# A nanobody against a cysteine methyltransferase

The target was a cysteine methyltransferase from Xanthomonadales.

Target sequence: MKDMKSPLDFAHPGICRVIQSIPRGRVASYGEIAARAGLPRRARLVGRVLREADASLALPWHRVVRADGCLAFAPGSVAFIEQRRRLSREGIEMTGRRVDLRRFGWQHDLDAELWAPTDA

Starting nanobody: EVQLVESGGGLVQPGGSLTLSCAASGFTFSSYNMAWYRQAPGKKRELVAGIFYDGGTYYMDSVKGRFTISRDNAKNSVYLQMNSLRAEDTAVYYCAAQNFRNPFSPPYWGQGTLVTVSS

In silico complex, binder last:
């Protein structure tokens, strides 16, 4: 019963907040999420947070892709098919297993972030 | 404790039919994507058919039109109706459950049920 609160019980709030902030219809890479959380070069930590996050947080994991736009899951897996399905419902197009980050990547626009409508 | 218990496997002649069942317990069944995988001797386990938490389905090409996956959330069960069976369908069939809210978690697996299609 000792150590019921491990480091994993304390979700990384900065990384979780960045992931939750990815707009509907957009994707972000592991590295971009880390950078926005103030942890440049800690992309592997983002992957750990996704693996270990409490399911109750309902993180929009489907909006997270590799730096080259590829999904992390093997093609033909249930997870790959589910992610593709969720992205499609948000209007995000894929070519094979890849999302075009120039078209669908999360924008770094401070003015847009300040004045953007709050939407899903 | 999570359990997935497959049943309905057996020996069947080519062209025959078989219904596999998977009874689930220990998790909120309606929140999981369910799937059937199969593994033939000397081959990798492969996804056969899946049914999402919201009822959408998908199938590998070689079984489309012959196999039908379904779920009954009231009975916490998923089924695979297999028709027009062929020798190449011989395999151990596994039920799998995947949390749609966190696909990075390992899926739950059943023990498997053997299907033999013998000419």
């Amino acid at each position: 019963m000792k150590d019921m609160k491990s480091p994993l019980d304390f979700a990384h709030p900065g990384i979780c907040r960045v992931i939750q902030s990815i707009p509907r219809g957009r994707v972000a890479s592991y590295g971009e999420i880390a950078a926005r959380a103030g942890l440049p070069r800690r992309a592997r930590l983002v992957g750990r947070v996704l693996r270990e996050a409490d399911a109750s947080l309902a993180l929009p994991w489907h909006r997270v892709v590799r730096a080259d736009g590829c999904l992390a899951f093997a093609p033909g897996s249930v997870a790959f098919i589910e992610q593709r399905r969720r992205l499609s419902r948000e209007g995000i197009e894929m070519t094979g297993r890849r999302v075009d980050l120039r078209r669908f990547g999360w924008q770094h626009d401070l003015d847009a972030e300040l004045w953007a409508p709050t939407d899903a | 404790e999570v359990q997935l218990v497959e049943s309905g496997g057996g020996l069947v002649q080519p062209g025959g039919s078989l219904t596999l069942s998977c009874a689930a317990s220990g998790f909120t069944f309606s929140s999981y994507n369910m799937a059937w995988y199969r593994q033939a001797p000397g081959k990798k386990r492969e996804l056969v058919a899946g049914i999402f938490y919201d009822g959408g389905t998908y199938y590998m090409d070689s079984v489309k039109g012959r196999f039908t996956i379904s779920r009954d959330n009231a009975k916490n069960s998923v089924y695979l109706q297999m028709n027009s069976l062929r020798a190449e369908d011989t395999a151990v069939y596994y039920c799998a459950a995947q949390n749609f809210r966190n696909p990075f978690s390992p899926p739950y697996w059943g023990q498997g049920t053997l299907v033999t299609v013998s000419s």

Nothing was measured in a lab: every structure was predicted, and every effect was judged from a computed score.

## CDR3 and CDR2 at the target's helices

Let's begin with a variant that carried two mutations in the binder's CDR3, R101N and F104Y (numbering runs sequentially along each chain). R101 had only grazed the target's A55, A58, W61 and R86, while F104 lay against its L50, R51, W61 and F73.

The modelled interface improved, and this variant became our reference, the design to beat. N101 rested on the target's A55. Y104 kept L50, R51 and F73, lost W61, and gained a hydrogen bond to the target's Y30. Tyrosine's extra hydroxyl offered a tempting explanation, but with the mutations made together, neither could take the credit.

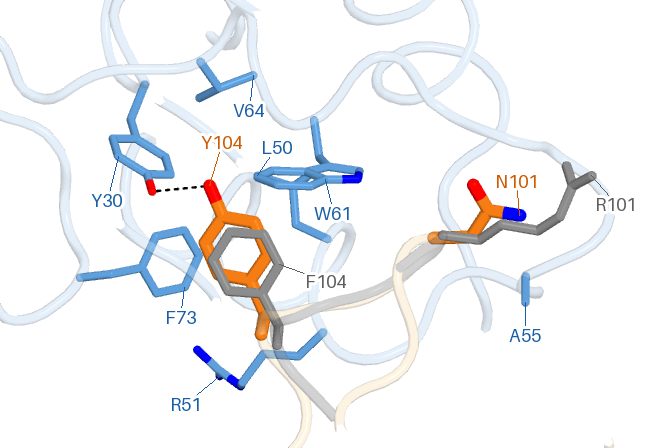
F104Y and R101N near the target's Y30, L50, R51, A55, W61 and F73, with old side chains in gray, new ones in orange and target residues in blue. Only one of the repeated predictions is pictured each time, with dashes for its possible hydrogen bonds; the text follows the consensus of the predictions, so the two can differ.

Next came Y104D, which put a short, acidic side chain where the tyrosine had met the target's Y30, L50, R51 and F73. It was far inferior by the score, and the binder could no longer be placed with confidence. You might have expected aspartate to pair with R51, but the likelier reading was that this largely nonpolar patch called for a large, nonpolar partner.

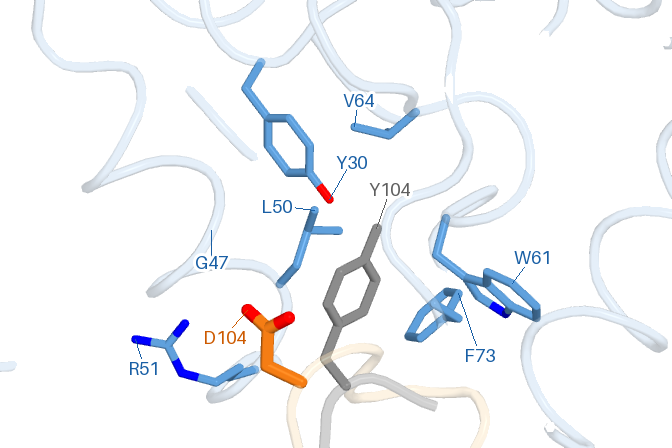
Y104D, laid onto the earlier design's pose, among the target's Y30, L50, R51, W61 and F73.

Over in CDR2, F52E replaced a ring that had packed against I81, E82 and R85 on a target helix. The result was a much poorer predicted binder, with no reliable pose to inspect. Glutamate presumably gave up the ring's packing and also brought a negative charge close to the target's E82.

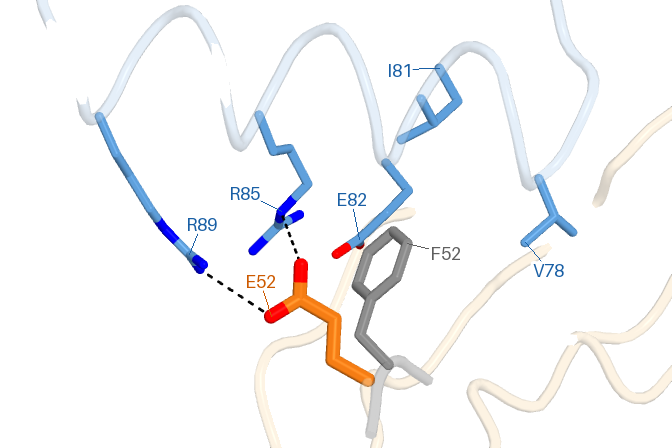
F52E beside the target's I81, E82, R85 and R89.

F100R took us back to CDR3, where F100 had used its backbone to form hydrogen bonds with the target's W61 and R86. This variant outperformed the reference in silico and took its place.

R100 kept the backbone bonds, which need no particular side chain. Elsewhere, the binder's N101 gained contact with the target's A58, and its N33 lost contact with the target's V78. Notice, though, that the new arginine sat near the target's R86, positive beside positive. The contacts did not really explain the gain.

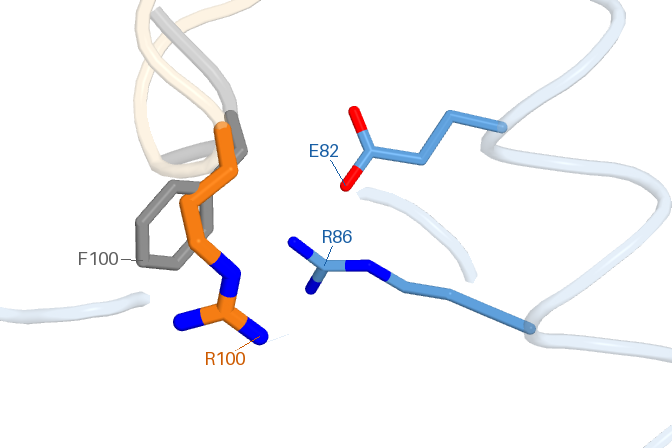
F100R with the target's E82 and R86.

With R100 in place, N101L changed the asparagine that now rested on the target's A55 and A58. The modelled interface deteriorated sharply. Leucine still touched A55 but no longer A58, which seemed a small loss for so large an effect. Perhaps a polar residue better suited the loop's shape or its exposure to water.

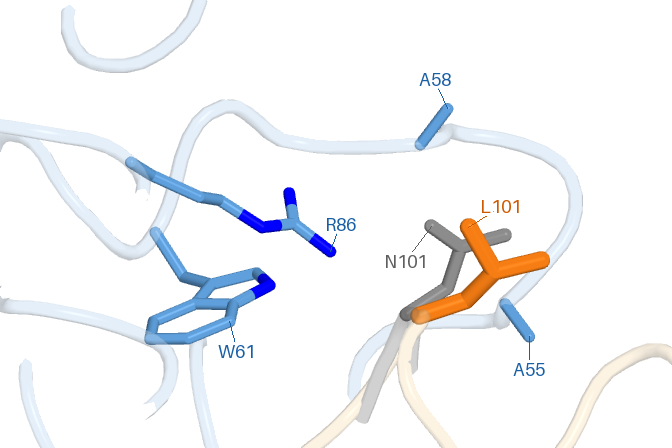
N101L near the target's A55, A58, W61 and R86.

F52T then put a small, uncharged residue in place of the CDR2 ring that covered the target's I81, E82 and R85. This variant underperformed badly in silico and yielded no trustworthy pose. Set beside F52E, it suggested that charge had not been the whole problem, since both mutations removed a broad hydrophobic surface from the helix.

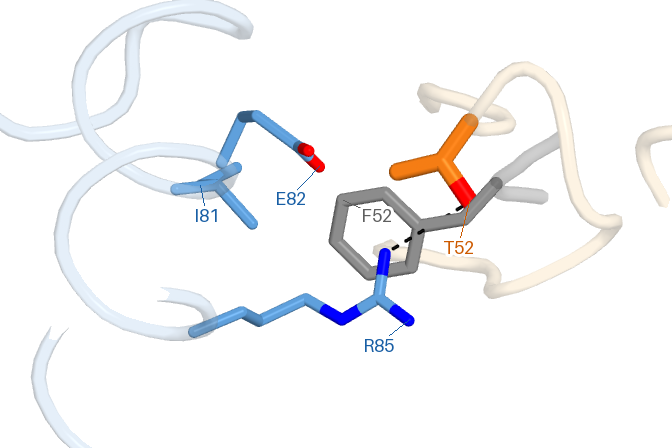
F52T facing the target's I81, E82 and R85.

In Y104N, an amide replaced the tyrosine, which in this reference packed against the target's L50, R51 and F73 without showing the bond to Y30. The mutation was expected to hurt a great deal. N104 held on to R51 and F73 but lost L50, while the binder's N102 picked up a hydrogen bond to the backbone of the target's A53. Asparagine was probably too small and polar to cover the patch.

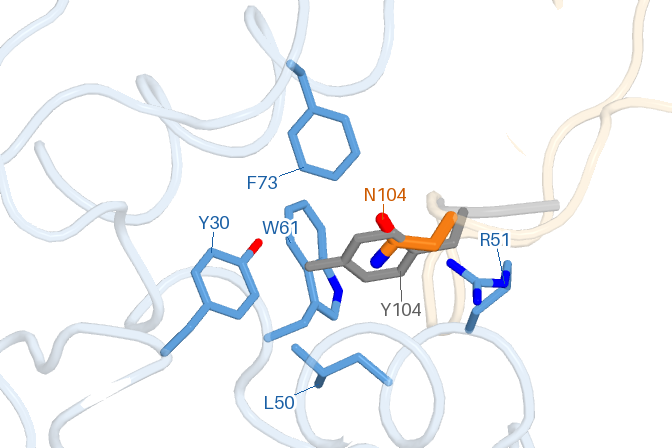
Y104N among the target's Y30, L50, R51 and F73.

## Around the target's V78 to R89 helix

The next variant combined Y53F and Y58L in CDR2. Y53 had merely brushed the target's R85, whereas Y58 leaned on its I81. Predicted binding fell steeply, and the placement of the binder became uncertain. Losing the flat ring against I81 was a plausible cause, but we could not separate it from losing the hydroxyl at position 53.

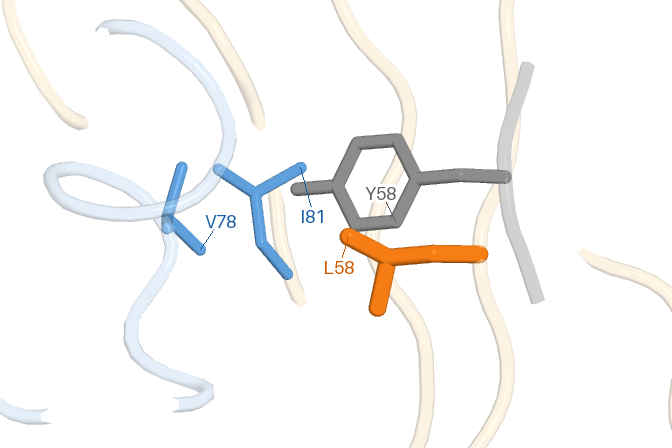
Y58L next to the target's V78 and I81.

What about the proline in CDR3? P103 nestled against the target's W61, F73 and A79, and P103Y offered those residues an aromatic ring instead. By the score, the variant was far inferior, and no dependable complex emerged. Proline is compact, packs well on aromatic rings and restricts the backbone, so tyrosine may have both crowded the site and loosened the loop.

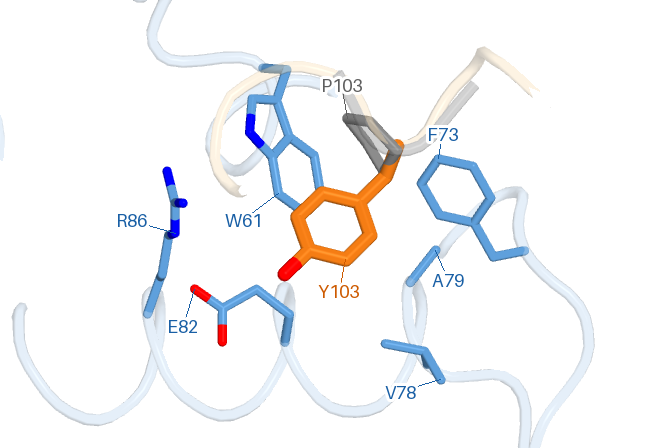
P103Y with the target's W61, F73, V78 and A79.

In CDR1, N33Y replaced an asparagine that was hydrogen-bonded to the target's E82. This made a much poorer predicted binder, whose pose was too uncertain to read. Tyrosine can donate a hydrogen bond too, but its hydroxyl lies much farther from the backbone, and the ring probably did not fit where the short amide had.

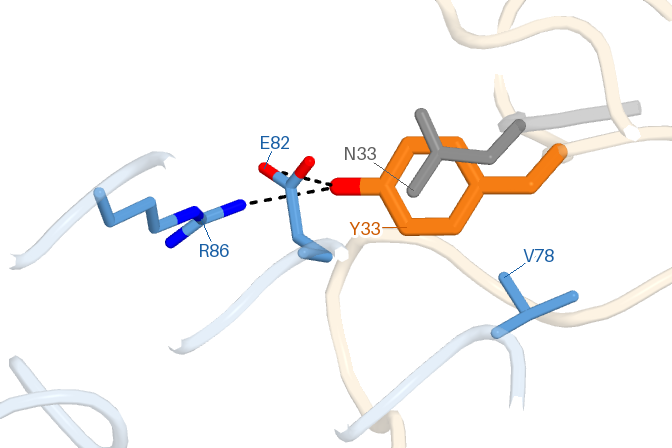
N33Y near the target's V78, E82 and R86.

R100L and P103Q arrived together. R100 had bonded through its backbone to the target's W61 and R86, and P103 had sat against W61, F73 and A79. The pair underperformed by a wide margin in silico, leaving no convincing pose. Any relief from removing the positive charge near R86 was evidently outweighed. After P103Y, loss of the proline was the natural suspect, although the leucine may have contributed.

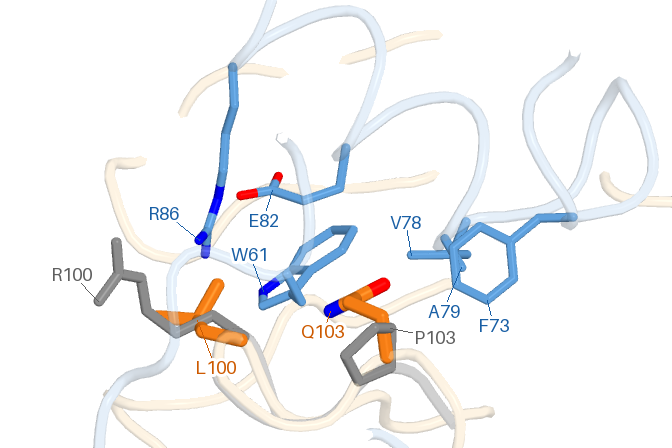
P103Q and R100L among the target's W61, F73, A79, E82 and R86.

## CDR3 near the target's R51

The reference still carried just F100R, R101N and F104Y when N102R was added. N102 had made only glancing contact with the target's L50, R51, A53 and A55. The variant was superior by the score, so R102 was carried forward. The arginine packed against A55, and its longer side chain may have turned a loose approach into a steadier contact.

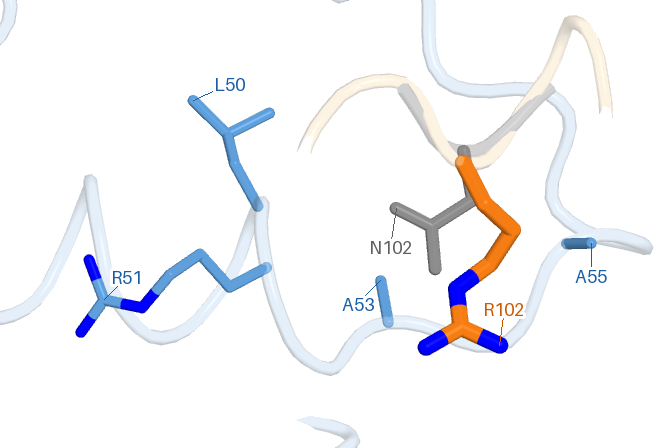
N102R beside the target's L50, R51, A53 and A55.

Y104F then restored the original phenylalanine, at a point when the tyrosine was bonded to the target's Y30 and packed against L50, R51 and F73. Predicted binding was essentially unchanged, and the reference kept its tyrosine.

F104 preserved the packing without the hydrogen bond, so the ring appeared to matter much more than the hydroxyl. That also hinted that R101N had supplied the gain in our first variant, though the loop had changed since then.

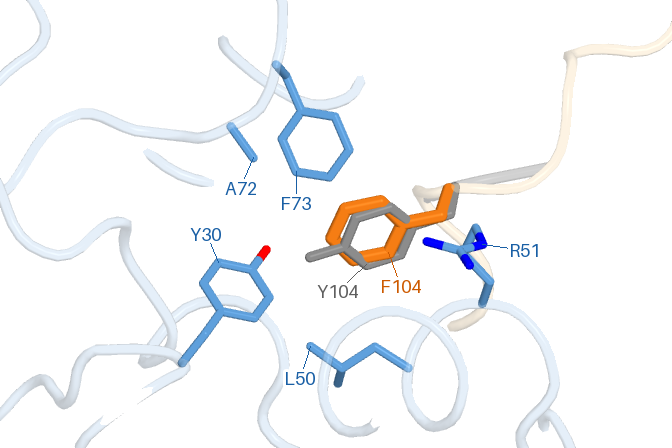
Y104F with the target's Y30, L50, R51 and F73.

One position along, S105D altered a serine that had no consistent contact with the target. The modelled interface improved, and this became the reference. D105 only just reached the target's R51, while the binder's framework residue Y37 gained a hydrogen bond to the backbone of the target's G76. Opposite charges attract without close packing, so a pull toward R51 may have helped, as may a small shift in how the binder sat.

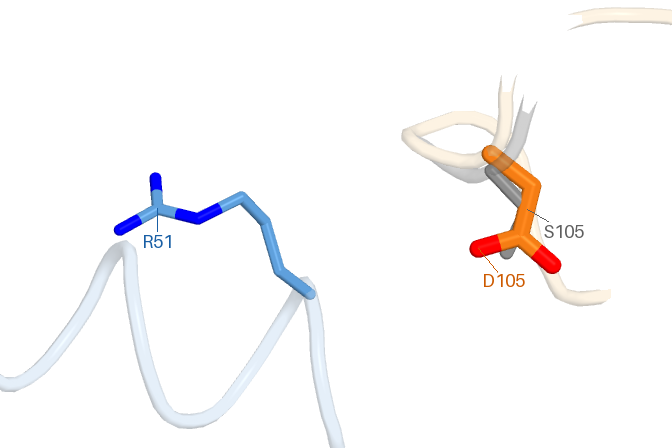
S105D and the target's R51.

Y104M brought a flexible, hydrophobic chain to the site where tyrosine engaged the target's Y30, L50, R51 and F73. It was expected to hurt, though the drop was smaller than those seen with aspartate and asparagine.

Methionine kept the packing partners but not the bond to Y30. The binder's R102 gained a hydrogen bond to the backbone of the target's E52. However, its Y37 and L47 lost their hold on the target's G76, and its Q98 lost a bond to the backbone of A79. A rigid ring at 104 may therefore have helped to seat distant parts of the binder.

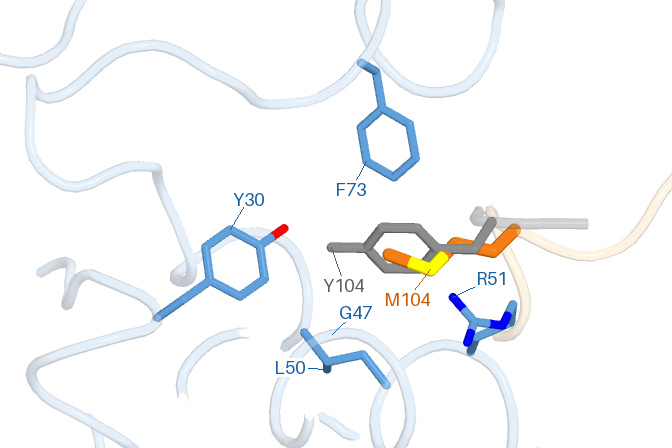
Y104M among the target's Y30, L50, R51 and F73.

## CDR2 near the target's R85 and R89

In CDR2, F52Y was paired with D54R. F52 had lain across the target's I81, E82 and R85, and D54 had formed salt bridges with R85 and R89. The variant was a far poorer predicted binder and could not be positioned reliably. Reversing the charge opposite those arginines was the likeliest cause, but the added hydroxyl at 52 was never tested alone.

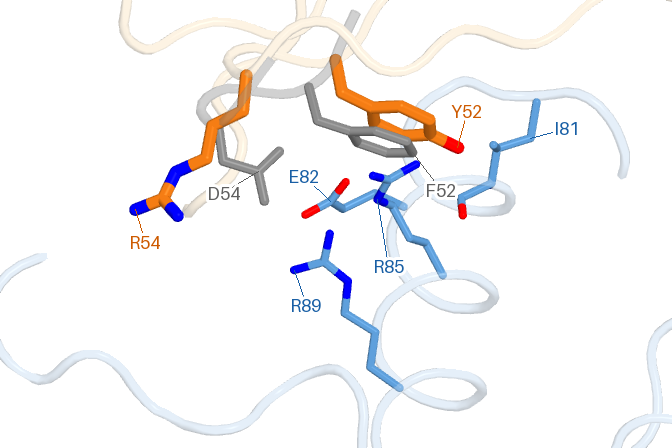
F52Y and D54R facing the target's I81, E82, R85 and R89.

## The interface as a whole

So where did we end up? The best design was the reference established by S105D, carrying F100R, R101N, N102R, F104Y and S105D, all in CDR3. It far outperformed the starting nanobody in silico, and its interface was predicted with confidence.

Final nanobody: EVQLVESGGGLVQPGGSLTLSCAASGFTFSSYNMAWYRQAPGKKRELVAGIFYDGGTYYMDSVKGRFTISRDNAKNSVYLQMNSLRAEDTAVYYCAAQNRNRPYDPPYWGQGTLVTVSS

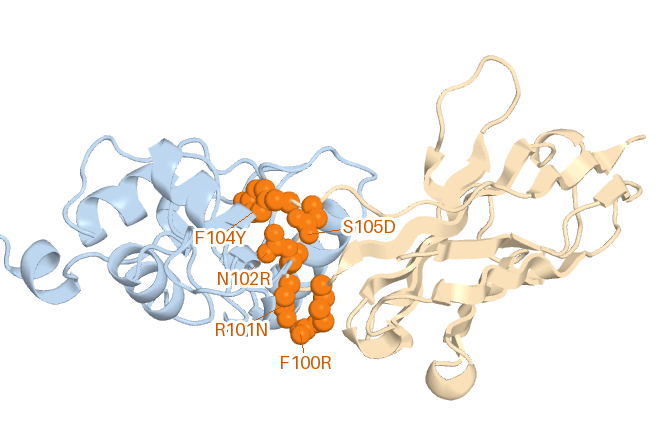
The whole final complex, with the target in pale blue, the binder in pale orange and the side chains that differ from the start as orange spheres.

What, then, did this target want from a binder? Along its V78 to R89 helix, the predictions favored keeping the starting residues: a phenylalanine at binder position 52 over I81, E82 and R85, and a short hydrogen-bonding side chain at 33 for E82. They also favored an acid at 54 for R85 and R89 and a ring at 58 for I81, though those were changed only in paired mutations. The binder's Y37, L47 and Q98, never varied, held the target's G76, V78 and A79.

In CDR3, the predictions favored proline at 103 against the target's W61 and F73, and either tyrosine or phenylalanine at 104 against L50, R51 and F73. Arginine was preferred at 100, where the backbone made the bonds, and asparagine at 101, beside the target's A55 and A58. Arginine also suited 102, which in the final model packed against A55 and bonded to the backbone of the target's R51 and A53. An acid was favored at 105, near R51.

The predictions argued against small or polar replacements for the rings at 52 and 104, and less strongly against methionine at 104. They also disfavored a bulky ring at 33 or 103, leucine at 101, and probably a positive charge at 54. The pattern to take away is that they rewarded keeping the central rings and the proline while adjusting the polar and charged CDR3 residues around them.